The surface this antibody covers on a ThiS family protein from Halobellus limi is built from short helical stretches and the loops beside them. It mixes arginines and acidic residues with a small nonpolar patch of valine, alanine and proline.

The target sequence: MDVTVYGPLRSATGGKRVSVDFEGGTVRDAVDAVVAAYPRAEGHLFGDDGRLASSVRLAVDGTAAEPDDPCPADASLSIHPAMRGG

The starting antibody Fv: VH: EVQLQESGPGLAKPSQTLSLTCSVTGSSITKIHVNWIRKFPGNKLEYMGYITSRGYIYYNPSLKSQISITRDTSKNHYYLQLNSVTTEDTATYYCARLNNYNDTLDVWGTGTTVTVSS VL: DIVLTQSPASLPVSLGQRATISCRASKSDDDDDADEYHWYQQKPGQPPKPLIYLASGLASGVPARFSGSGSGTDFTLNIHPVEEEDAATYYCQHYYANGITFGGGTKLEIK

The predicted pose of the binder on its target:
């Protein structure tokens, strides 16, 4: 799965565009695959309640997506993190 | 206020497994991200590993064959194991919390010194 | 993969003068906008504490005489005016993907 990340996530992944192993599922499963590969991304995506922060923006193949939407294994995922400072 | 405190054996012999504890007060460890860092006698710092609030773990590749980081959420403790130590593992060991706002290690324990010698 | 080289290793300075500490990365990040460079101060008998975040941001409780600057591969910590309490070892630190790297340290000594 190809992933494009924005803002401070680029430091956590070591670049704007990365590839992670993903077998398909939901958009949430795809985000979890990114965090499994790059644990430093967790703090920019999840709150201390363990939920994906509401300010995070997701897109699958260029279309805005919600965490429970389907995400194919070969999709392109875009992630915009919560703003720095909370 | 969040506080961290390391504890360990003080002394170890070559080839032994080193076991350290990081005790946390002032927050549940399910809400913080913690790093292990050591300082060698030459004042060099080495990053050892990282565990997220959700339990994802990263190890420094130079230590990957020796290191294990675990936690016990009911005791609010982190654990570090380092297998097959040598005299080169003599260091002061720290645990430190990540500040998610600015990505600094903002709260450190006081450190625990471990000397590895025959 | 990234090595951080700090210079100088030892920095003797008179009270009231400027101290300048350099940190150089062996490689640039793929994206220069991701300036994940930080500075720490460690006084004898104490753990390190954050000083500067994201190259130039002042950490909580840090006096305005400390400042950070730089981008790409070259980063600088400045202390002006130097005070007696600034005698410490200073470390730069970088994040690159999962990797975390510290510089070799600079020992600031008051003359």
């Amino acid at each position: 799965m190809d992933v494009t990340v924005y803002g401070p996530l680029r430091s956590a992944t070591g670049g704007k565009r990365v590839s992670v192993d993903f077998e398909g599922g939901t958009v949430r499963d795809a985000v979890d695959a990114v965090v499994a590969a790059y644990p430093r991304a967790e703090g920019h995506l999840f709150g201390d309640d363990g939920r994906l922060a509401s300010s995070v923006r997701l897109a699958v193949d260029g279309t805005a997506a919600e965490p429970d939407d389907p995400c194919p294994a070969d999709a392109s995922l875009s992630i915009h993190p919560a703003m720095r400072g909370g | 206020e969040v506080q961290l405190q390391e504890s360990g054996p003080g002394l170890a012999k070559p080839s032994q497994t080193l076991s350290l504890t990081c005790s946390v007060t002032g927050s549940s460890i399910t809400k913080i991200h913690v790093n292990w860092i050591r300082k060698f006698p030459g004042n060099k710092l080495e990053y050892m590993g990282y565990i997220t609030s959700r339990g994802y773990i990263y190890y420094n590749p130079s230590l990957k064959s020796q290191i294990s980081i675990t936690r016990d959420t009911s005791k609010n403790h982190y654990y570090l194991q380092l297998n097959s130590v040598t005299t080169e593992d003599t260091a002061t060991y720290y645990c430190a919390r990540l500040n998610n706002y600015n990505d600094t290690l903002d709260v450190w324990g006081t450190g625990t010194t471990v000397t590895v010698s025959s | 993969d990234i090595v951080l080289t700090q210079s100088p290793a030892s920095l003797p300075v008179s009270l009231g003068q400027r101290a300048t500490i350099s940190c150089r990365a062996s490689k640039s990040d793929d994206d220069d906008d991701a300036d994940e460079y930080h500075w720490y101060q460690q006084k004898p008998g104490q753990p390190p504490k954050p000083l500067i975040y994201l190259a130039s941001g002042l950490a909580s409780g840090v006096p305005a005489r400390f400042s950070g600057s730089g981008s790409g591969t070259d980063f600088t910590l400045n202390i002006h005016p130097v005070e007696e309490e600034d005698a410490a070892t200073y470390y730069c630190q970088h994040y690159y993907a999962n990797g975390i790297t510290f510089g070799g340290g600079t020992k600031l000594e008051i003359k």

Structures are computed, not measured, and so is every verdict on whether a change strengthens binding, weakens it or leaves it alone. The prefixes H: and L: mark the antibody's heavy and light chains, numbered sequentially along each, and target residues have no prefix.

At the start, CDR-H2 lies over P39 and E42, CDR-H3 reaches R40 and the tail around R84, and the light chain covers R10, S11 and R40. Each candidate is made from, and compared with, the parent sequence, meaning the best design so far.

The first candidate combines T to Y at position H:52, Y to F at position L:95 and A to R at position L:97. It is expected to be a far weaker binder. In the parent sequence, H:T52 rests against P39 and hydrogen bonds to E42, L:Y95 leans on R40, and L:A97 bonds through its backbone to S11 and R40. The candidate cannot be placed reliably, so crowding by the two larger side chains is only a guess.

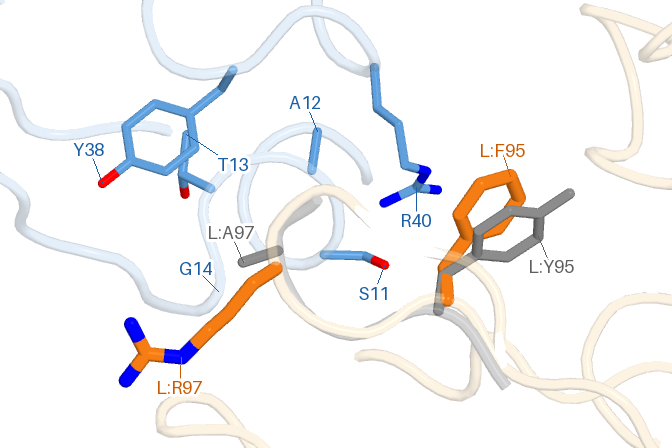
A to R at L:97 and Y to F at L:95 are overlaid on the parent's pose near S11, Y38 and R40, with old side chains gray, new ones orange and target residues blue. Dashes in these pictures mark polar contacts in a single prediction; the discussion ignores those that don't recur across predictions.

Next come T to K at position H:52 and L to Y at position L:54, and the modelled interaction gets much weaker. A long lysine replaces the compact threonine beside E42, while CDR-L2 gives up the leucine that touches R84. No dependable structure emerges to show which matters more.

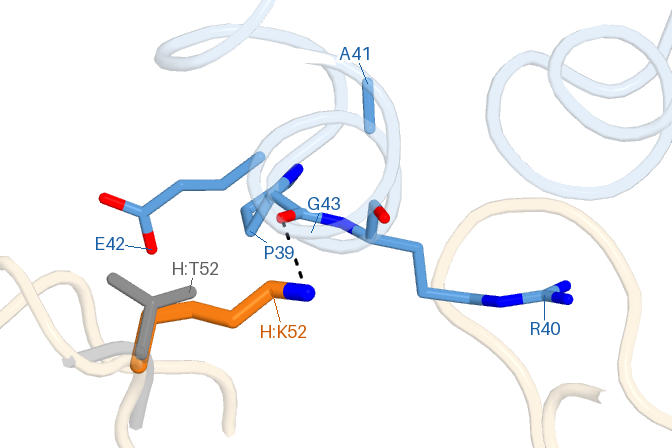
T to K at H:52, with target residues P39 through G43.

Changing S to A at position H:53 is predicted to improve binding. This CDR-H2 residue keeps its backbone hydrogen bond to E42 but loses the one from its hydroxyl, and H:D103 loses a bond to H44. These losses do not explain the gain, though alanine may be easier to remove from water. The change is carried forward.

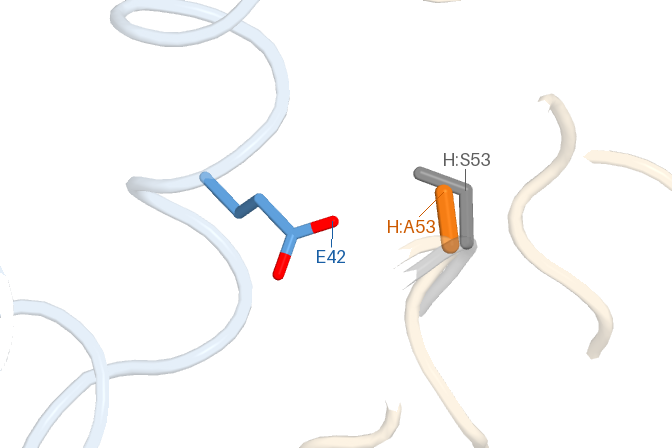
S to A at H:53, beside the target's E42.

Together, R to H at position H:54, Y to I at position H:56 and Y to N at position L:95 are expected to hurt badly. The arginine forms a salt bridge with D32 and lies against E42 and F46, H:Y56 covers V35, A36 and P39, and L:Y95 meets R40. Shorter side chains may leave these surfaces uncovered, but there is no trustworthy pose to check.

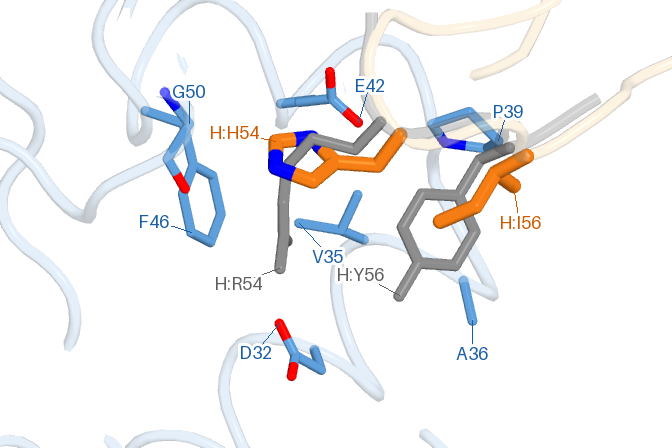
Y to I at H:56 and R to H at H:54, overlaid on the parent's pose near D32, V35, P39 and F46.

With H to L at position H:33 and A to G at position L:34, the modelled interaction weakens sharply. In CDR-H1, the leucine touches R40 where the histidine touched E42. In CDR-L1, glycine loses alanine's contact with R10. CDR-L3 also loses its hydrogen bonds to S11 and G14, suggesting a disturbance that spreads beyond the changed residues.

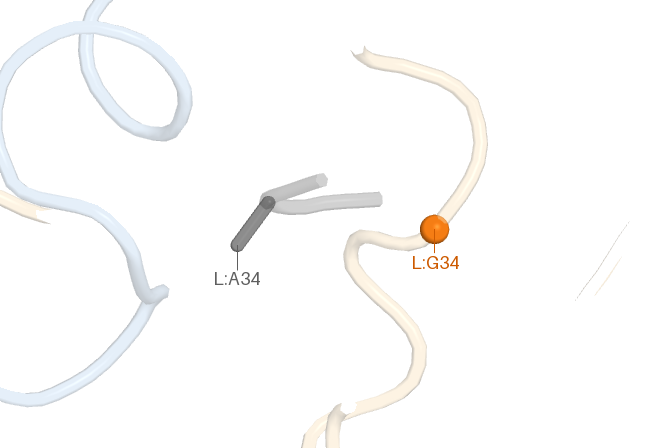
A to G at L:34, with the parent laid onto the new pose and no target residue near enough to draw.

A candidate pairing N to K at position H:100 with Y to W at position L:96 is expected to be a stronger binder. The CDR-H3 asparagine only grazes the target, whereas lysine reaches D48 and forms a salt bridge. In CDR-L3, tryptophan gives up tyrosine's hydrogen bond to the G14 backbone but spreads its larger ring across R10, S11 and G14. Either could account for the gain, and both join the parent sequence.

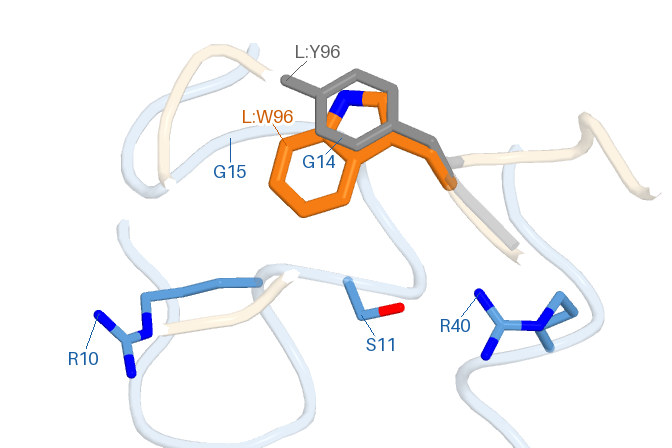
Y to W at L:96, among the target's R10, S11, G14 and R40.

Changing Y to V at position H:101 leaves predicted binding about the same. The backbone hydrogen bond to R84 survives, while the ring's contacts with R84 and G85 disappear, as does that of L:I100 with R40. Packing against the tail seems to add little. The parent sequence keeps its tyrosine.

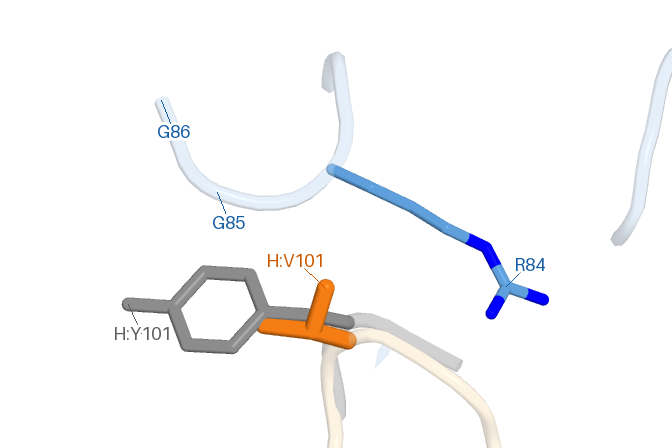
Y to V at H:101, next to R84, G85 and G86.

I to L at position L:100 is expected to neither help nor hurt. Isoleucine touches R40 from CDR-L3 and leucine makes no lasting contact, so this touch appears dispensable. The change is not kept.

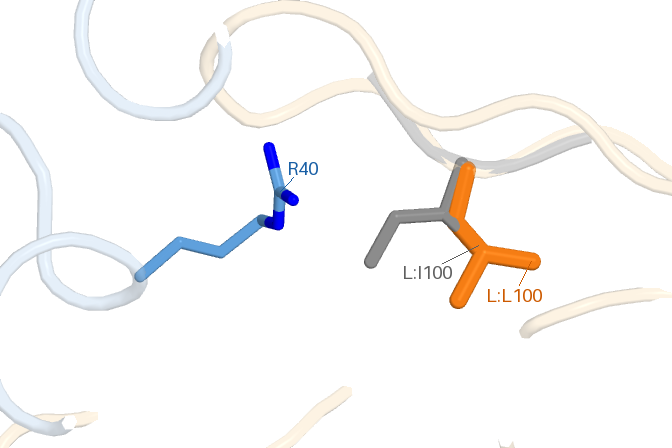
I to L at L:100, with the target's R40.

The next candidate carries A to S at position H:53, Y to H at position H:101 and A to S at position L:97, a set predicted to impair binding severely. H:S53 regains its side-chain bond to E42, L:S97 adds a backbone bond to R40, and the histidine still bonds to R84 without lying against it. L:I100 loses R40. These modest shifts do not explain so large a drop, although burying new hydroxyls may carry a cost.

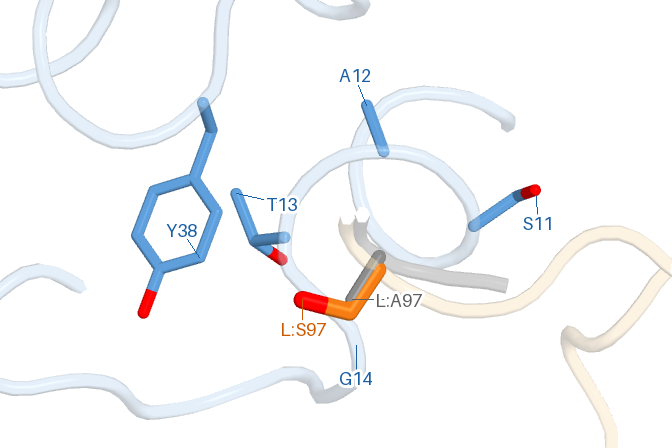
A to S at L:97, near S11, T13, G14 and Y38.

K to N at position H:31 plus R to Y at position H:54 makes the modelled interaction far weaker. The CDR-H1 lysine only brushes D48, while the arginine engages D32, E42 and F46. A rigid ring may fit poorly in the arginine's place, but the candidate has no reliable pose and the two changes cannot be separated.

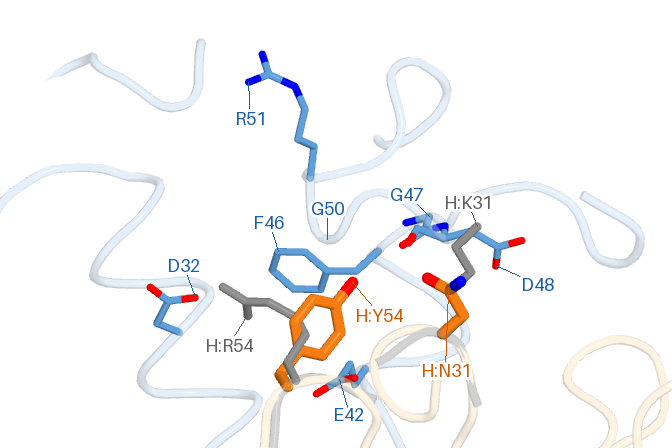
R to Y at H:54 and K to N at H:31, overlaid on the parent's pose near D32, E42, F46 and D48.

On its own, A to T at position L:97 is expected to hurt greatly. Alanine allows a backbone-to-backbone hydrogen bond with S11. Threonine loses it, instead pressing against T13, G14 and Y38 and bonding to the G14 backbone, while neighbouring L:W96 comes off S11 and G14. The branched side chain probably shifts the loop, trading useful contacts for poorer ones.

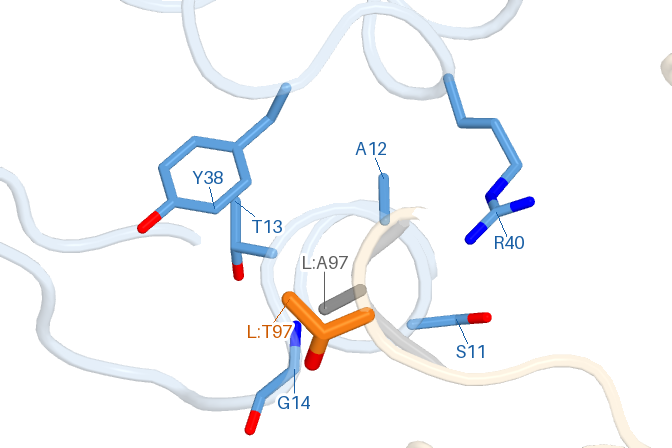
A to T at L:97, with S11, T13, G14, Y38 and R40.

Another candidate brings R to L at position H:54, Y to R at position H:101 and Y to L at position L:95. The modelled interaction gets stronger. H:L54 loses the D32 salt bridge but keeps the backbone bond to E42 and the packing against E42 and F46, a role that suits a nonpolar side chain. L:L95 still meets R40, and H:R101 has no stable partner. No new contact explains the gain or singles out one change, and all three pass into the parent sequence.

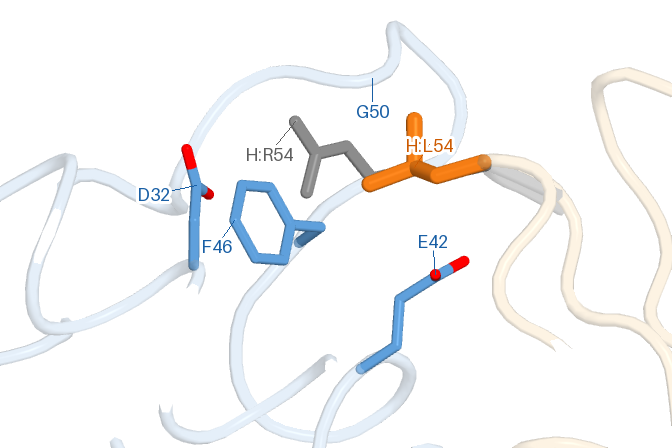
R to L at H:54, beside D32, E42 and F46.

A to T at position H:53 with Y to A at position H:58 is predicted to impair binding. Threonine keeps the backbone bond to E42, and H:58 only skims P39 with either side chain. The contacts leave this loss unexplained.

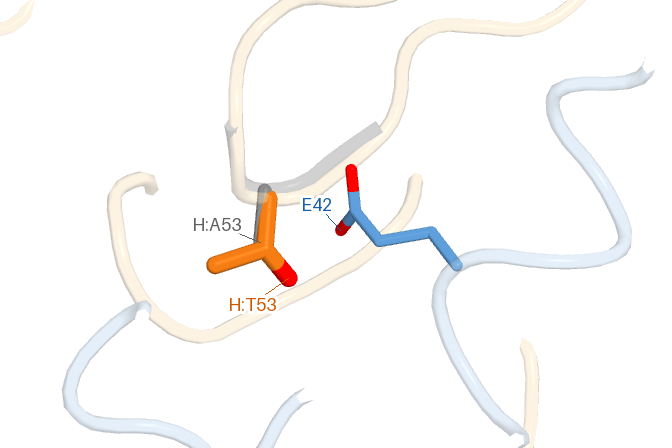
A to T at H:53, next to the target's E42.

The candidate with T to I at position H:52 is expected to be a weaker binder. Isoleucine still sits against P39 and E42 but has no hydroxyl to bond with the glutamate. H:H33 also loses E42, and H:K100 switches its salt bridge from D48 to E42. Threonine's hydrogen bond plausibly helps organize this part of the interface.

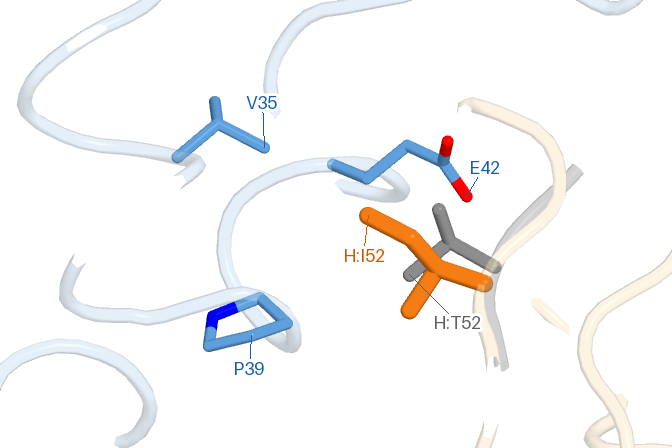
T to I at H:52, with V35, P39 and E42.

Y to L at position H:56 and D to G at position H:103 are together expected to hurt a great deal. They remove the ring covering V35, A36 and P39 and the CDR-H3 carboxylate paired with R40. Either loss could be costly, and the resulting complex is too uncertain to interpret.

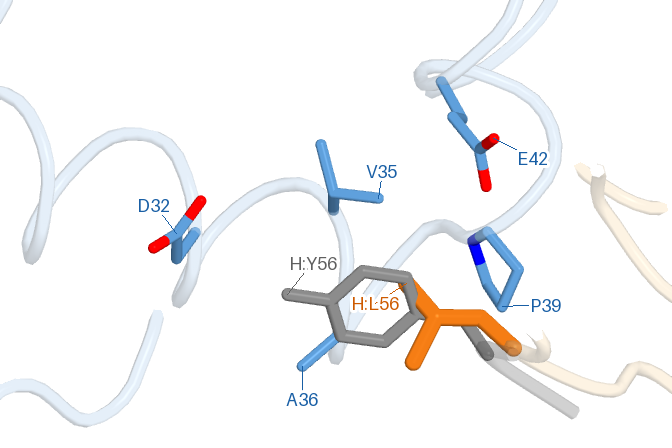
Y to L at H:56, near V35, A36 and P39.

After W to G at position L:96, the modelled interaction is much weaker. Glycine has no side chain to replace the ring over R10, S11 and G14, and hardly reaches the target. L:A97 and L:N98 also lose their hydrogen bonds to R40 and A37, respectively, so tryptophan may both cover the surface and steady CDR-L3.

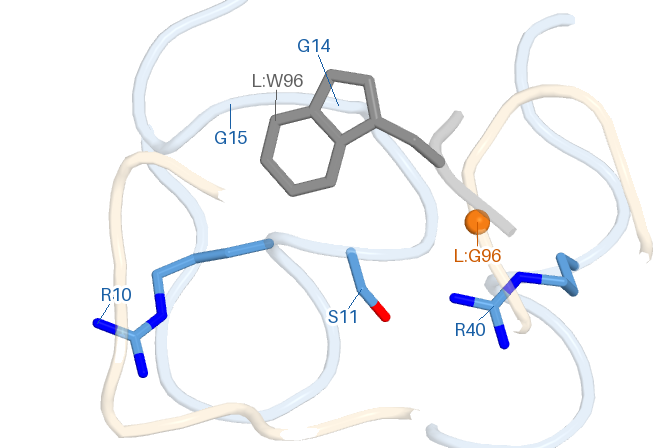
W to G at L:96, with R10, S11, G14 and R40.

Combining R to E at position H:101 with N to Q at position L:98 is predicted to impair binding. The glutamate merely grazes G86. Glutamine, one carbon longer than asparagine, loses the hydrogen bond to the A37 backbone. L:A34 and L:A97 pick up contacts, but L:W96 slips off S11 and G14 and L:A97 loses its bond to R40, suggesting that the light chain settles less favorably.

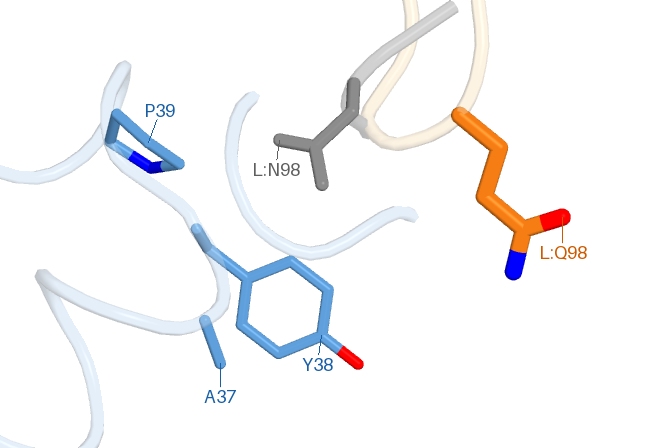
N to Q at L:98, beside A37, Y38 and P39.

A candidate with T to A at position H:52 and A to L at position L:97 is expected to be a much weaker binder. H:A52 lets go of P39 and E42, and H:H33, H:Y50 and H:A53 lose contacts there too. The leucine keeps alanine's backbone bonds and adds packing against T13, G14 and Y38. Those additions, and a few elsewhere, apparently cannot offset the loosened heavy chain, though the leucine's bulk may share the blame.

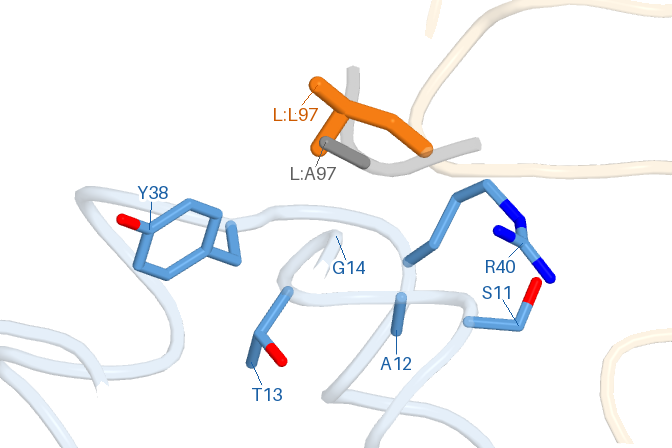
A to L at L:97, among S11, T13, G14, Y38 and R40.

The best design overall carries S to A at H:53, R to L at H:54, N to K at H:100, Y to R at H:101, Y to L at L:95 and Y to W at L:96. It is predicted to bind far better than the start, with a confidently modelled interface.

Its sequence: VH: EVQLQESGPGLAKPSQTLSLTCSVTGSSITKIHVNWIRKFPGNKLEYMGYITALGYIYYNPSLKSQISITRDTSKNHYYLQLNSVTTEDTATYYCARLNKRNDTLDVWGTGTTVTVSS VL: DIVLTQSPASLPVSLGQRATISCRASKSDDDDDADEYHWYQQKPGQPPKPLIYLASGLASGVPARFSGSGSGTDFTLNIHPVEEEDAATYYCQHLWANGITFGGGTKLEIK

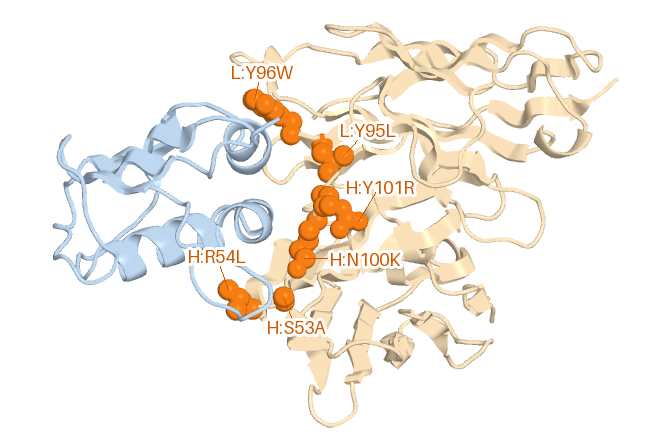
The whole final complex, with the target pale blue, the antibody pale orange and side chains that differ from the start as orange spheres.

Around P39 and E42, the predictions favor a close-fitting CDR-H2: threonine at H:52 to hydrogen bond with the glutamate, and alanine at H:53 to bond through the backbone alone. Leucine serves at H:54 against F46 without a salt bridge to D32. The favored design also has an aromatic ring at H:56 over the nonpolar patch, lysine at H:100 facing D48, and acids at H:103 and L:36 facing R40, though none of these five positions is tested alone.

Around R10, S11 and G14, the predictions favor a broad ring at L:96 followed by a small alanine at L:97, with asparagine at L:98 reaching the A37 backbone. Side-chain contacts from H:101 and L:100 appear to matter little. The clearest things to avoid are stripping the ring from L:96, enlarging L:97 and replacing the threonine at H:52. On this surface, an added contact is not expected to help if it pulls neighbouring residues away from their partners.